User: The target is CRISPR-associated protein Cas2 from Acidithiobacillus.

Target sequence: MPWMVISLIKPEAALRGALLRYFVEIPVHTFAGKIDRRHADVLLEKVRGTRGKAAIITAKNNDSGFDIELINNNNCFVIDYDGLMLISAKRQHIKKSVISDIGKNSL

Starting minibinder: SFPERAEAKFRAVGSAGVPPEVVDQIDSAFDEVVRLAADSPDPDVRLDPREKLTLRAMLAFAILLQASQTRDVLEPVIEELRRQ

Backbone model:
Amino acid sequence: MPWMVISLIKPEAALRGALLRYFVEIPVHTFAGKIDRRHADVLLEKVRGTRGKAAIITAKNNDSGFDIELINNNNCFVIDYDGLMLISAKRQHIKKSVISDIGKNSL
Amino acid sequence: SFPERAEAKFRAVGSAGVPPEVVDQIDSAFDEVVRLAADSPDPDVRLDPREKLTLRAMLAFAILLQASQTRDVLEPVIEELRRQ
Repeated sequence: MPWMVISLIKPEAALRGALLRYFVEIPVHTFAGKIDRRHADVLLEKVRGTRGKAAIITAKNNDSGFDIELINNNNCFVIDYDGLMLISAKRQHIKKSVISDIGKNSL
Repeated sequence: SFPERAEAKFRAVGSAGVPPEVVDQIDSAFDEVVRLAADSPDPDVRLDPREKLTLRAMLAFAILLQASQTRDVLEPVIEELRRQ
């Protein structure tokens, strides 16, 4: 079971309570833990159904070591600085060379 | 290799302008999760060194995302990193 980090910008009380059954809460509104797949699937659908902005970050065996799913946050972009992932509200920060070389030459 | 490079880049973002309290928040969150994992009776939550680096990068993203909601923390940092 992979490590997961879930960030809620405006957490609903019921969702926070559901996450606290399996995750440690870290200030501010950030939840970290490992859970089995069955419980993870149910919880992640609750996170995806939230009205507020959120992020689901899951450890993966890929180049960056994790995946990012942004929830209700479509005007932001993930920028990869050689494994350090940052979020930007400005599309013009994304150069063609950076996009084509994500994971190699992100600076 | 990416987790190790991400850690080095993370140390550089403090120099690039991330507020010290945000860096401290990331460090404190990481230390707390590592401590809880080490103290857990469940062997499945033990963290090896690669998993620690990965977890730190994941926490950094989450906390920087939170910080970006109330101030323009990341745009000056992104511009500084582009200059490097």

Advisor: All structures and outcomes here are computed predictions, unconfirmed by measurement.

User: Binder F61 lies against target I57, I68, L70, V78 and M85 to I87. Would F61Y give me a better binder?

Advisor: No, a worse one is predicted. The binder shifts, and tyrosine meets target F66 and L84 and hydrogen-bonds to the M85 backbone. Its hydroxyl may suit the original greasy site poorly.

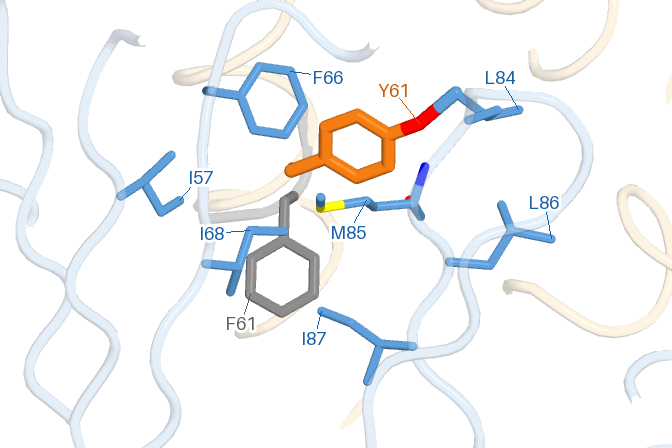
F61Y, with the old side chain gray, the new one orange, and target residues including F66 and M85 blue. Each close-up shows one of several predicted models, with close polar atoms joined by dashes; some don't hold up in repeat predictions, and the text doesn't count them.

User: Binder F2 touches target D63 and S64, while F10 grazes target L84. What is the effect of F2Y with F10W?

Advisor: Neutral: modelled binding is unaltered. Tyrosine adds target D82 and a hydrogen bond to the G83 backbone, perhaps merely replacing bonds to water. Tryptophan still only grazes L84.

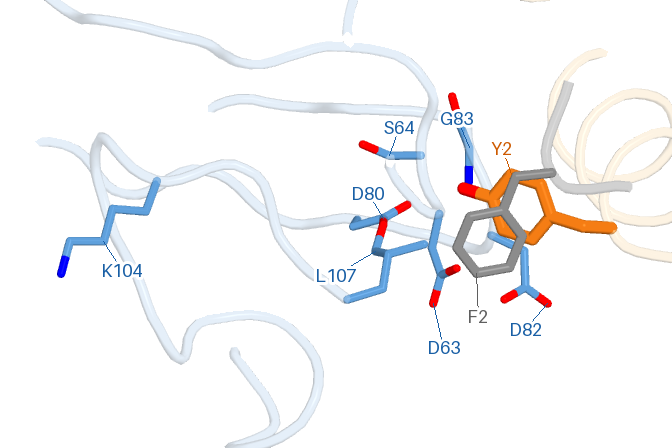
F2Y beside target D63, S64, D82 and G83.

User: Binder L74 rests on target I87. Would L74Y hold on more firmly?

Advisor: No, the predicted hold is about the same. The ring also reaches target L86, but contacts lost farther along its helix may offset that.

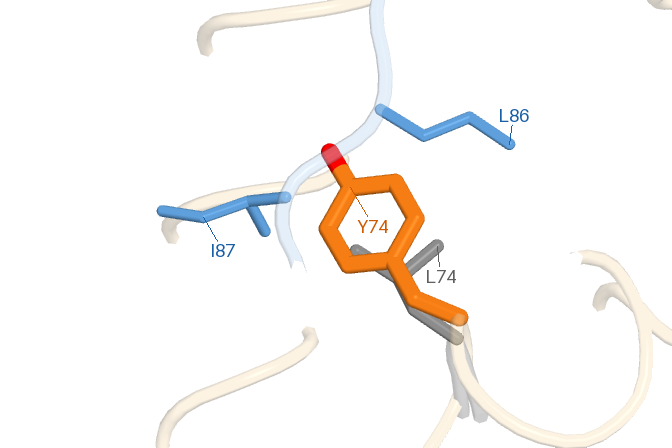
L74Y with target L86 and I87.

User: Binder Q69 contacts target I9, and L81 contacts target Y81. Would Q69G plus L81F be an improvement?

Advisor: No, this mutant is expected to bind worse. Phenylalanine keeps Y81, while glycine loses I9 and may loosen the helix, though neither substitution is tested alone.

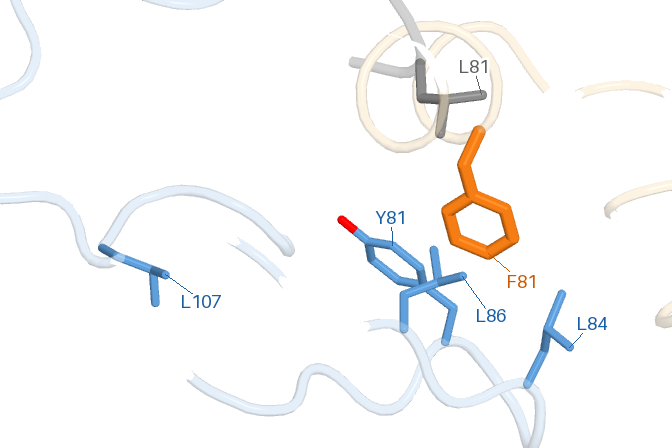
L81F near target Y81, L84 and L86.

User: Returning to binder F61, on the hydrophobic patch around target I57, how does F61R affect binding?

Advisor: Predicted binding is about unchanged. The binder repositions, with arginine against target F66 and hydrogen-bonded to the M85 backbone. Tyrosine makes similar contacts, so these don't explain why arginine is tolerated.

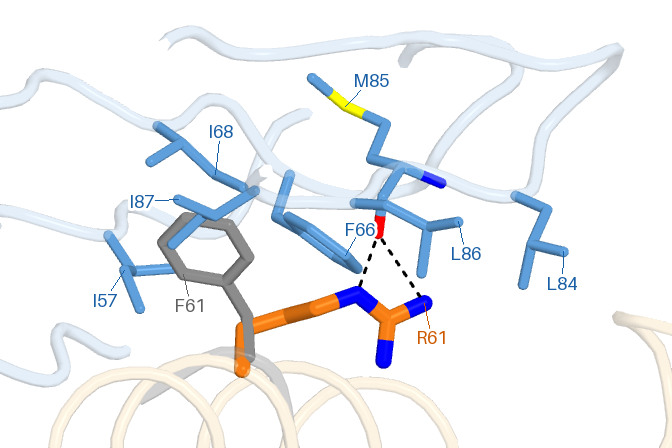
F61R among target I57, F66, I68 and M85.

User: Binder I78 sits against target I79, L86 and S88. Would I78V tighten the grip?

Advisor: No, the computed grip is much as before. The shorter valine gives up those contacts and just brushes target I94, suggesting that this packing contributes little.

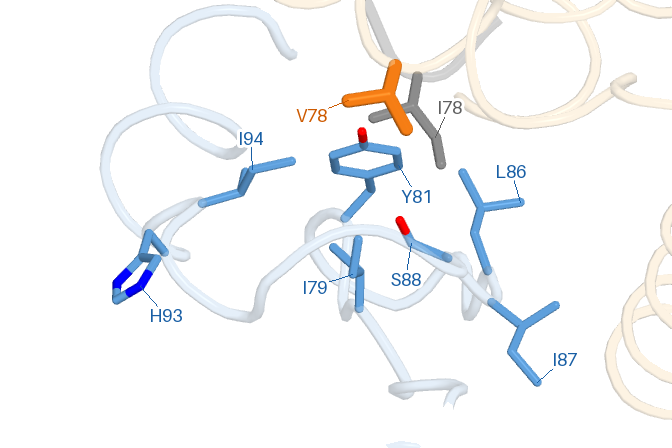
I78V with target I79, L86, S88 and I94.

User: Binder L59 touches target V5. Would ordering L59W get me a better binder?

Advisor: No, a far worse one in the predictions. Tryptophan leaves V5 for target I26 and a hydrogen bond to the P27 backbone, and the binder moves. The ring is probably too bulky for leucine's place.

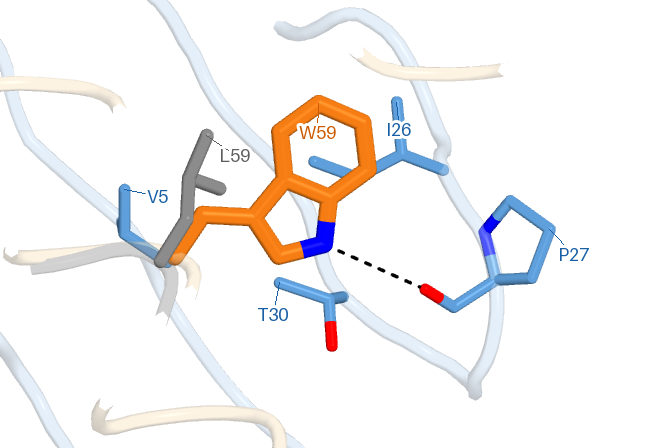
L59W near target V5, I26 and P27.

User: Binder Q66 hydrogen-bonds to target S7 and the L8 and V28 backbones, and R82 to the target's H93 backbone. What do Q66K and R82K do together?

Advisor: Their predicted effect is neutral. The S7 and H93 bonds go, and K82 settles against target I94. K66 keeps both backbone bonds, which may be enough.

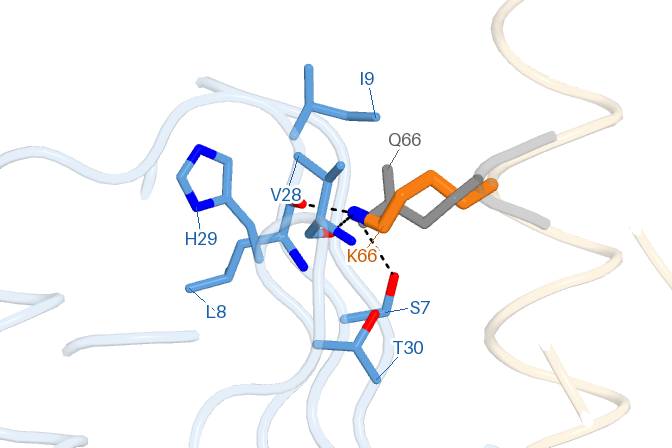
Q66K with target S7, L8 and V28.

User: Binder A29 lies on target I26. Would A29M bind more firmly?

Advisor: No, less firmly, as modelled. Methionine keeps I26 and adds target T30, but may crowd a spot suited to a small side chain.

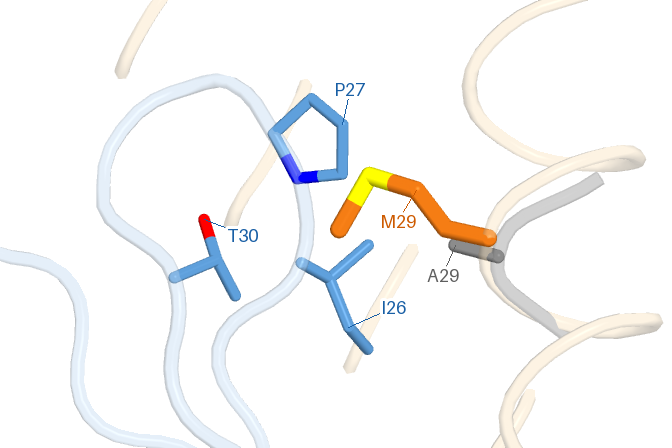
A29M beside target I26, P27 and T30.

User: Binder F61 covers the patch around target I57, while L65 touches only target I87. Would F61Q with L65W make a better binder?

Advisor: Yes, a better one is predicted, and it replaces the starting design as the baseline. Q61 contacts target F66 and L86 and hydrogen-bonds to the I87 backbone. W65 spreads across target S7, I9, K53, A54, A55, L70, N73 and I87. The broad ring plausibly fills space that leucine leaves open while glutamine satisfies a strand's backbone, but their contributions can't be separated.

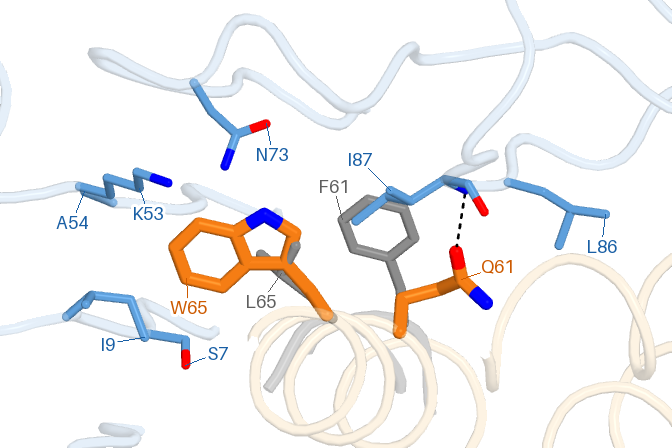
F61Q and L65W with target S7, I9, K53, L86 and I87.

User: Binder W65 now covers that surface, and E75 hydrogen-bonds to target S88, H93 and the A89 backbone. How do you characterise W65R plus E75D?

Advisor: Unfavourable: predicted binding suffers. Arginine hydrogen-bonds to target S7 but loses I9, L70 and N73, and aspartate retains only S88. Reduced hydrophobic cover, shorter reach or both could be responsible.

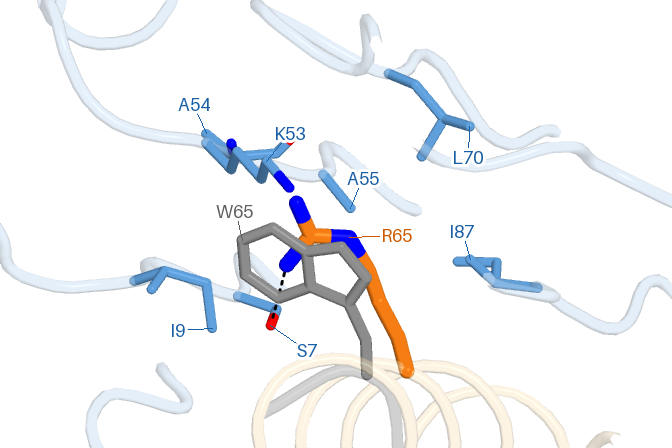
W65R among target S7, I9, A55 and L70.

User: L47, in a binder loop, leans on target W3. Would L47A strengthen the hold?

Advisor: No, the modelled hold weakens. Alanine scarcely reaches W3. Binder E51 and L55 come against that ring, but apparently cannot replace leucine's hydrophobic contact.

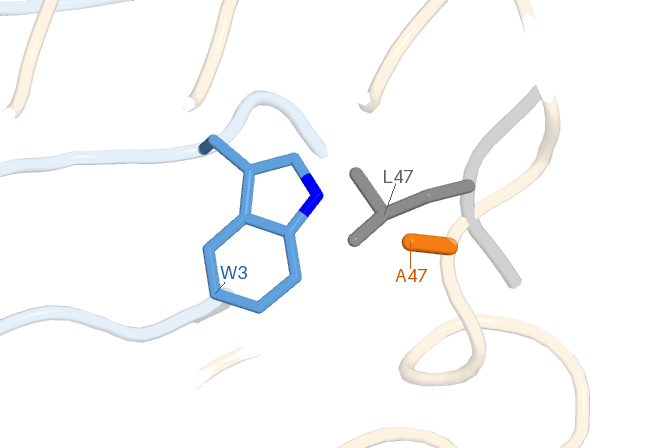
L47A beside target W3.

User: Binder M58 nestles among target M4, V5, I57, T58, A59 and F66. Would M58L serve me better?

Advisor: No, it is predicted to bind worse. Leucine keeps most of those neighbours, trading target T58 for W3. Its branched shape may fit less well than flexible methionine.

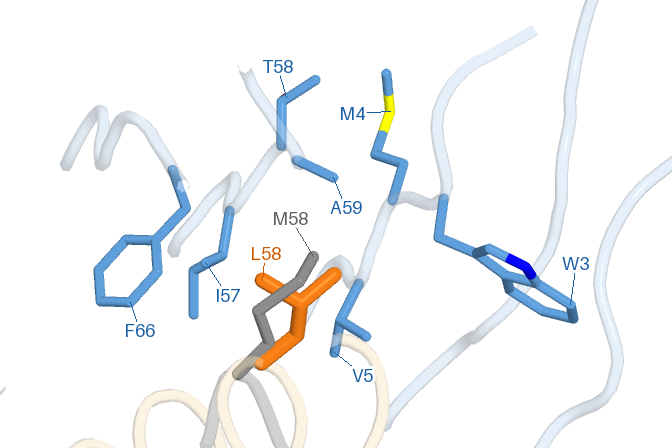
M58L among target W3, V5, I57, T58 and F66.

User: Binder L36 contacts target V24, and S68 skims target C76. What is the effect of L36Q with S68P?

Advisor: Unfavourable: computed binding declines. Glutamine stays on V24, and proline has no stable contact. A polar group against valine could cost something, as could proline within a helix.

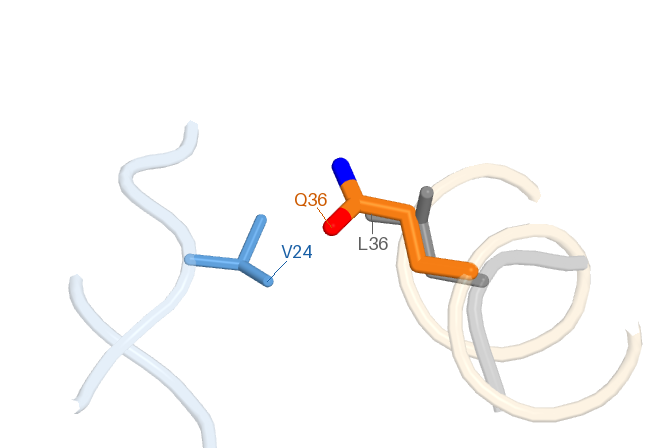
L36Q next to target V24.

User: Binder L55 lightly touches target W3 and V5, and L59 rests on that same V5. Would L55F with L59P hold more firmly?

Advisor: No, far less firmly, by prediction. Phenylalanine lies against W3, while proline hardly reaches target V5 or I26. Proline likely distorts the helix carrying binder M58 and W65, although its effect isn't isolated.

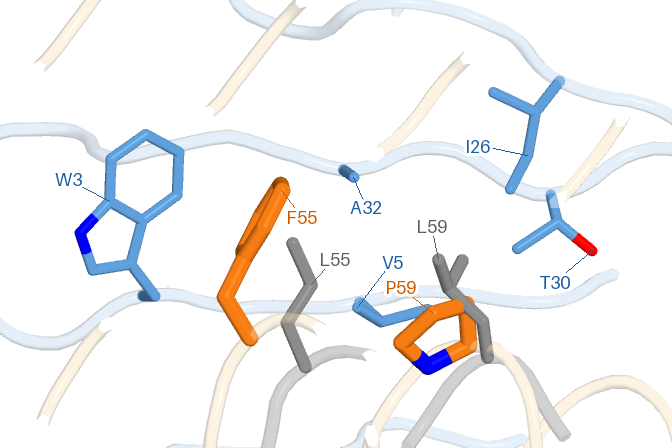
L55F and L59P near target W3, V5 and I26.

User: Binder K9 forms a salt bridge with target D82. Would K9L give me a better binder?

Advisor: Yes, a far better one is predicted, and it becomes the baseline. Leucine gives up the salt bridge to sit against target L84, while binder F2 gains target S64 and G65, and binder R5 bonds to the target's D63 backbone. Burying nonpolar surface probably pays more than the charge pair, and may seat the first helix better.

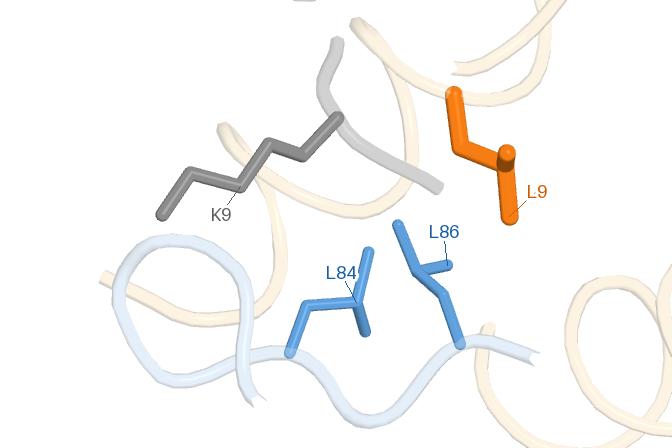
K9L, with the old binder overlaid on the new pose, beside target L84 and L86.

User: Which design is best overall?

Advisor: The one carrying K9L, F61Q and L65W. It is predicted to bind far better than the start, with a confidently modelled interface.

Final sequence: SFPERAEALFRAVGSAGVPPEVVDQIDSAFDEVVRLAADSPDPDVRLDPREKLTLRAMLAQAILWQASQTRDVLEPVIEELRRQ

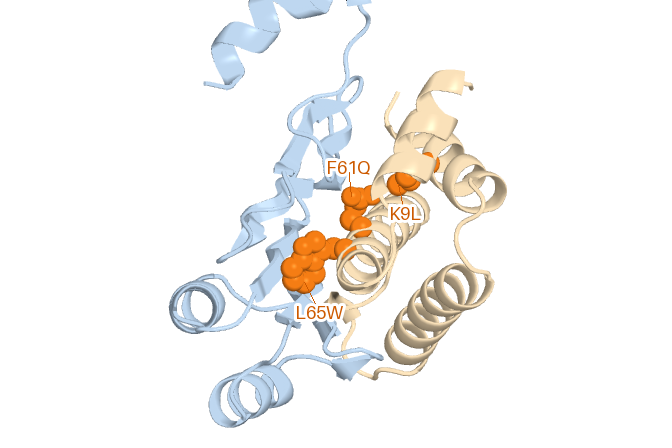
The final complex, with the target pale blue, the binder pale orange, and the K9L, F61Q and L65W side chains as orange spheres.

User: What does this target want from a binder?

Advisor: The predictions favour well-fitted hydrophobic side chains on the target's strands: leucine at binder position 9 against L84, at 47 against W3 and at 59 against V5, and methionine at 58 among V5, I57 and F66. They also favour tryptophan at 65, spanning target I9 to I87, paired with a backbone-bonding glutamine at 61. Binder Q66, Q69 and E75 supply further hydrogen bonds, with lysine apparently tolerated at 66.

They discourage extra bulk at binder positions 29 and 59, tyrosine at 61, trimming 47 and branching at 58. Proline or glycine in the third helix also looks risky, though that evidence comes from paired substitutions. Extra contacts alone, as at positions 2 and 74, bring no predicted gain.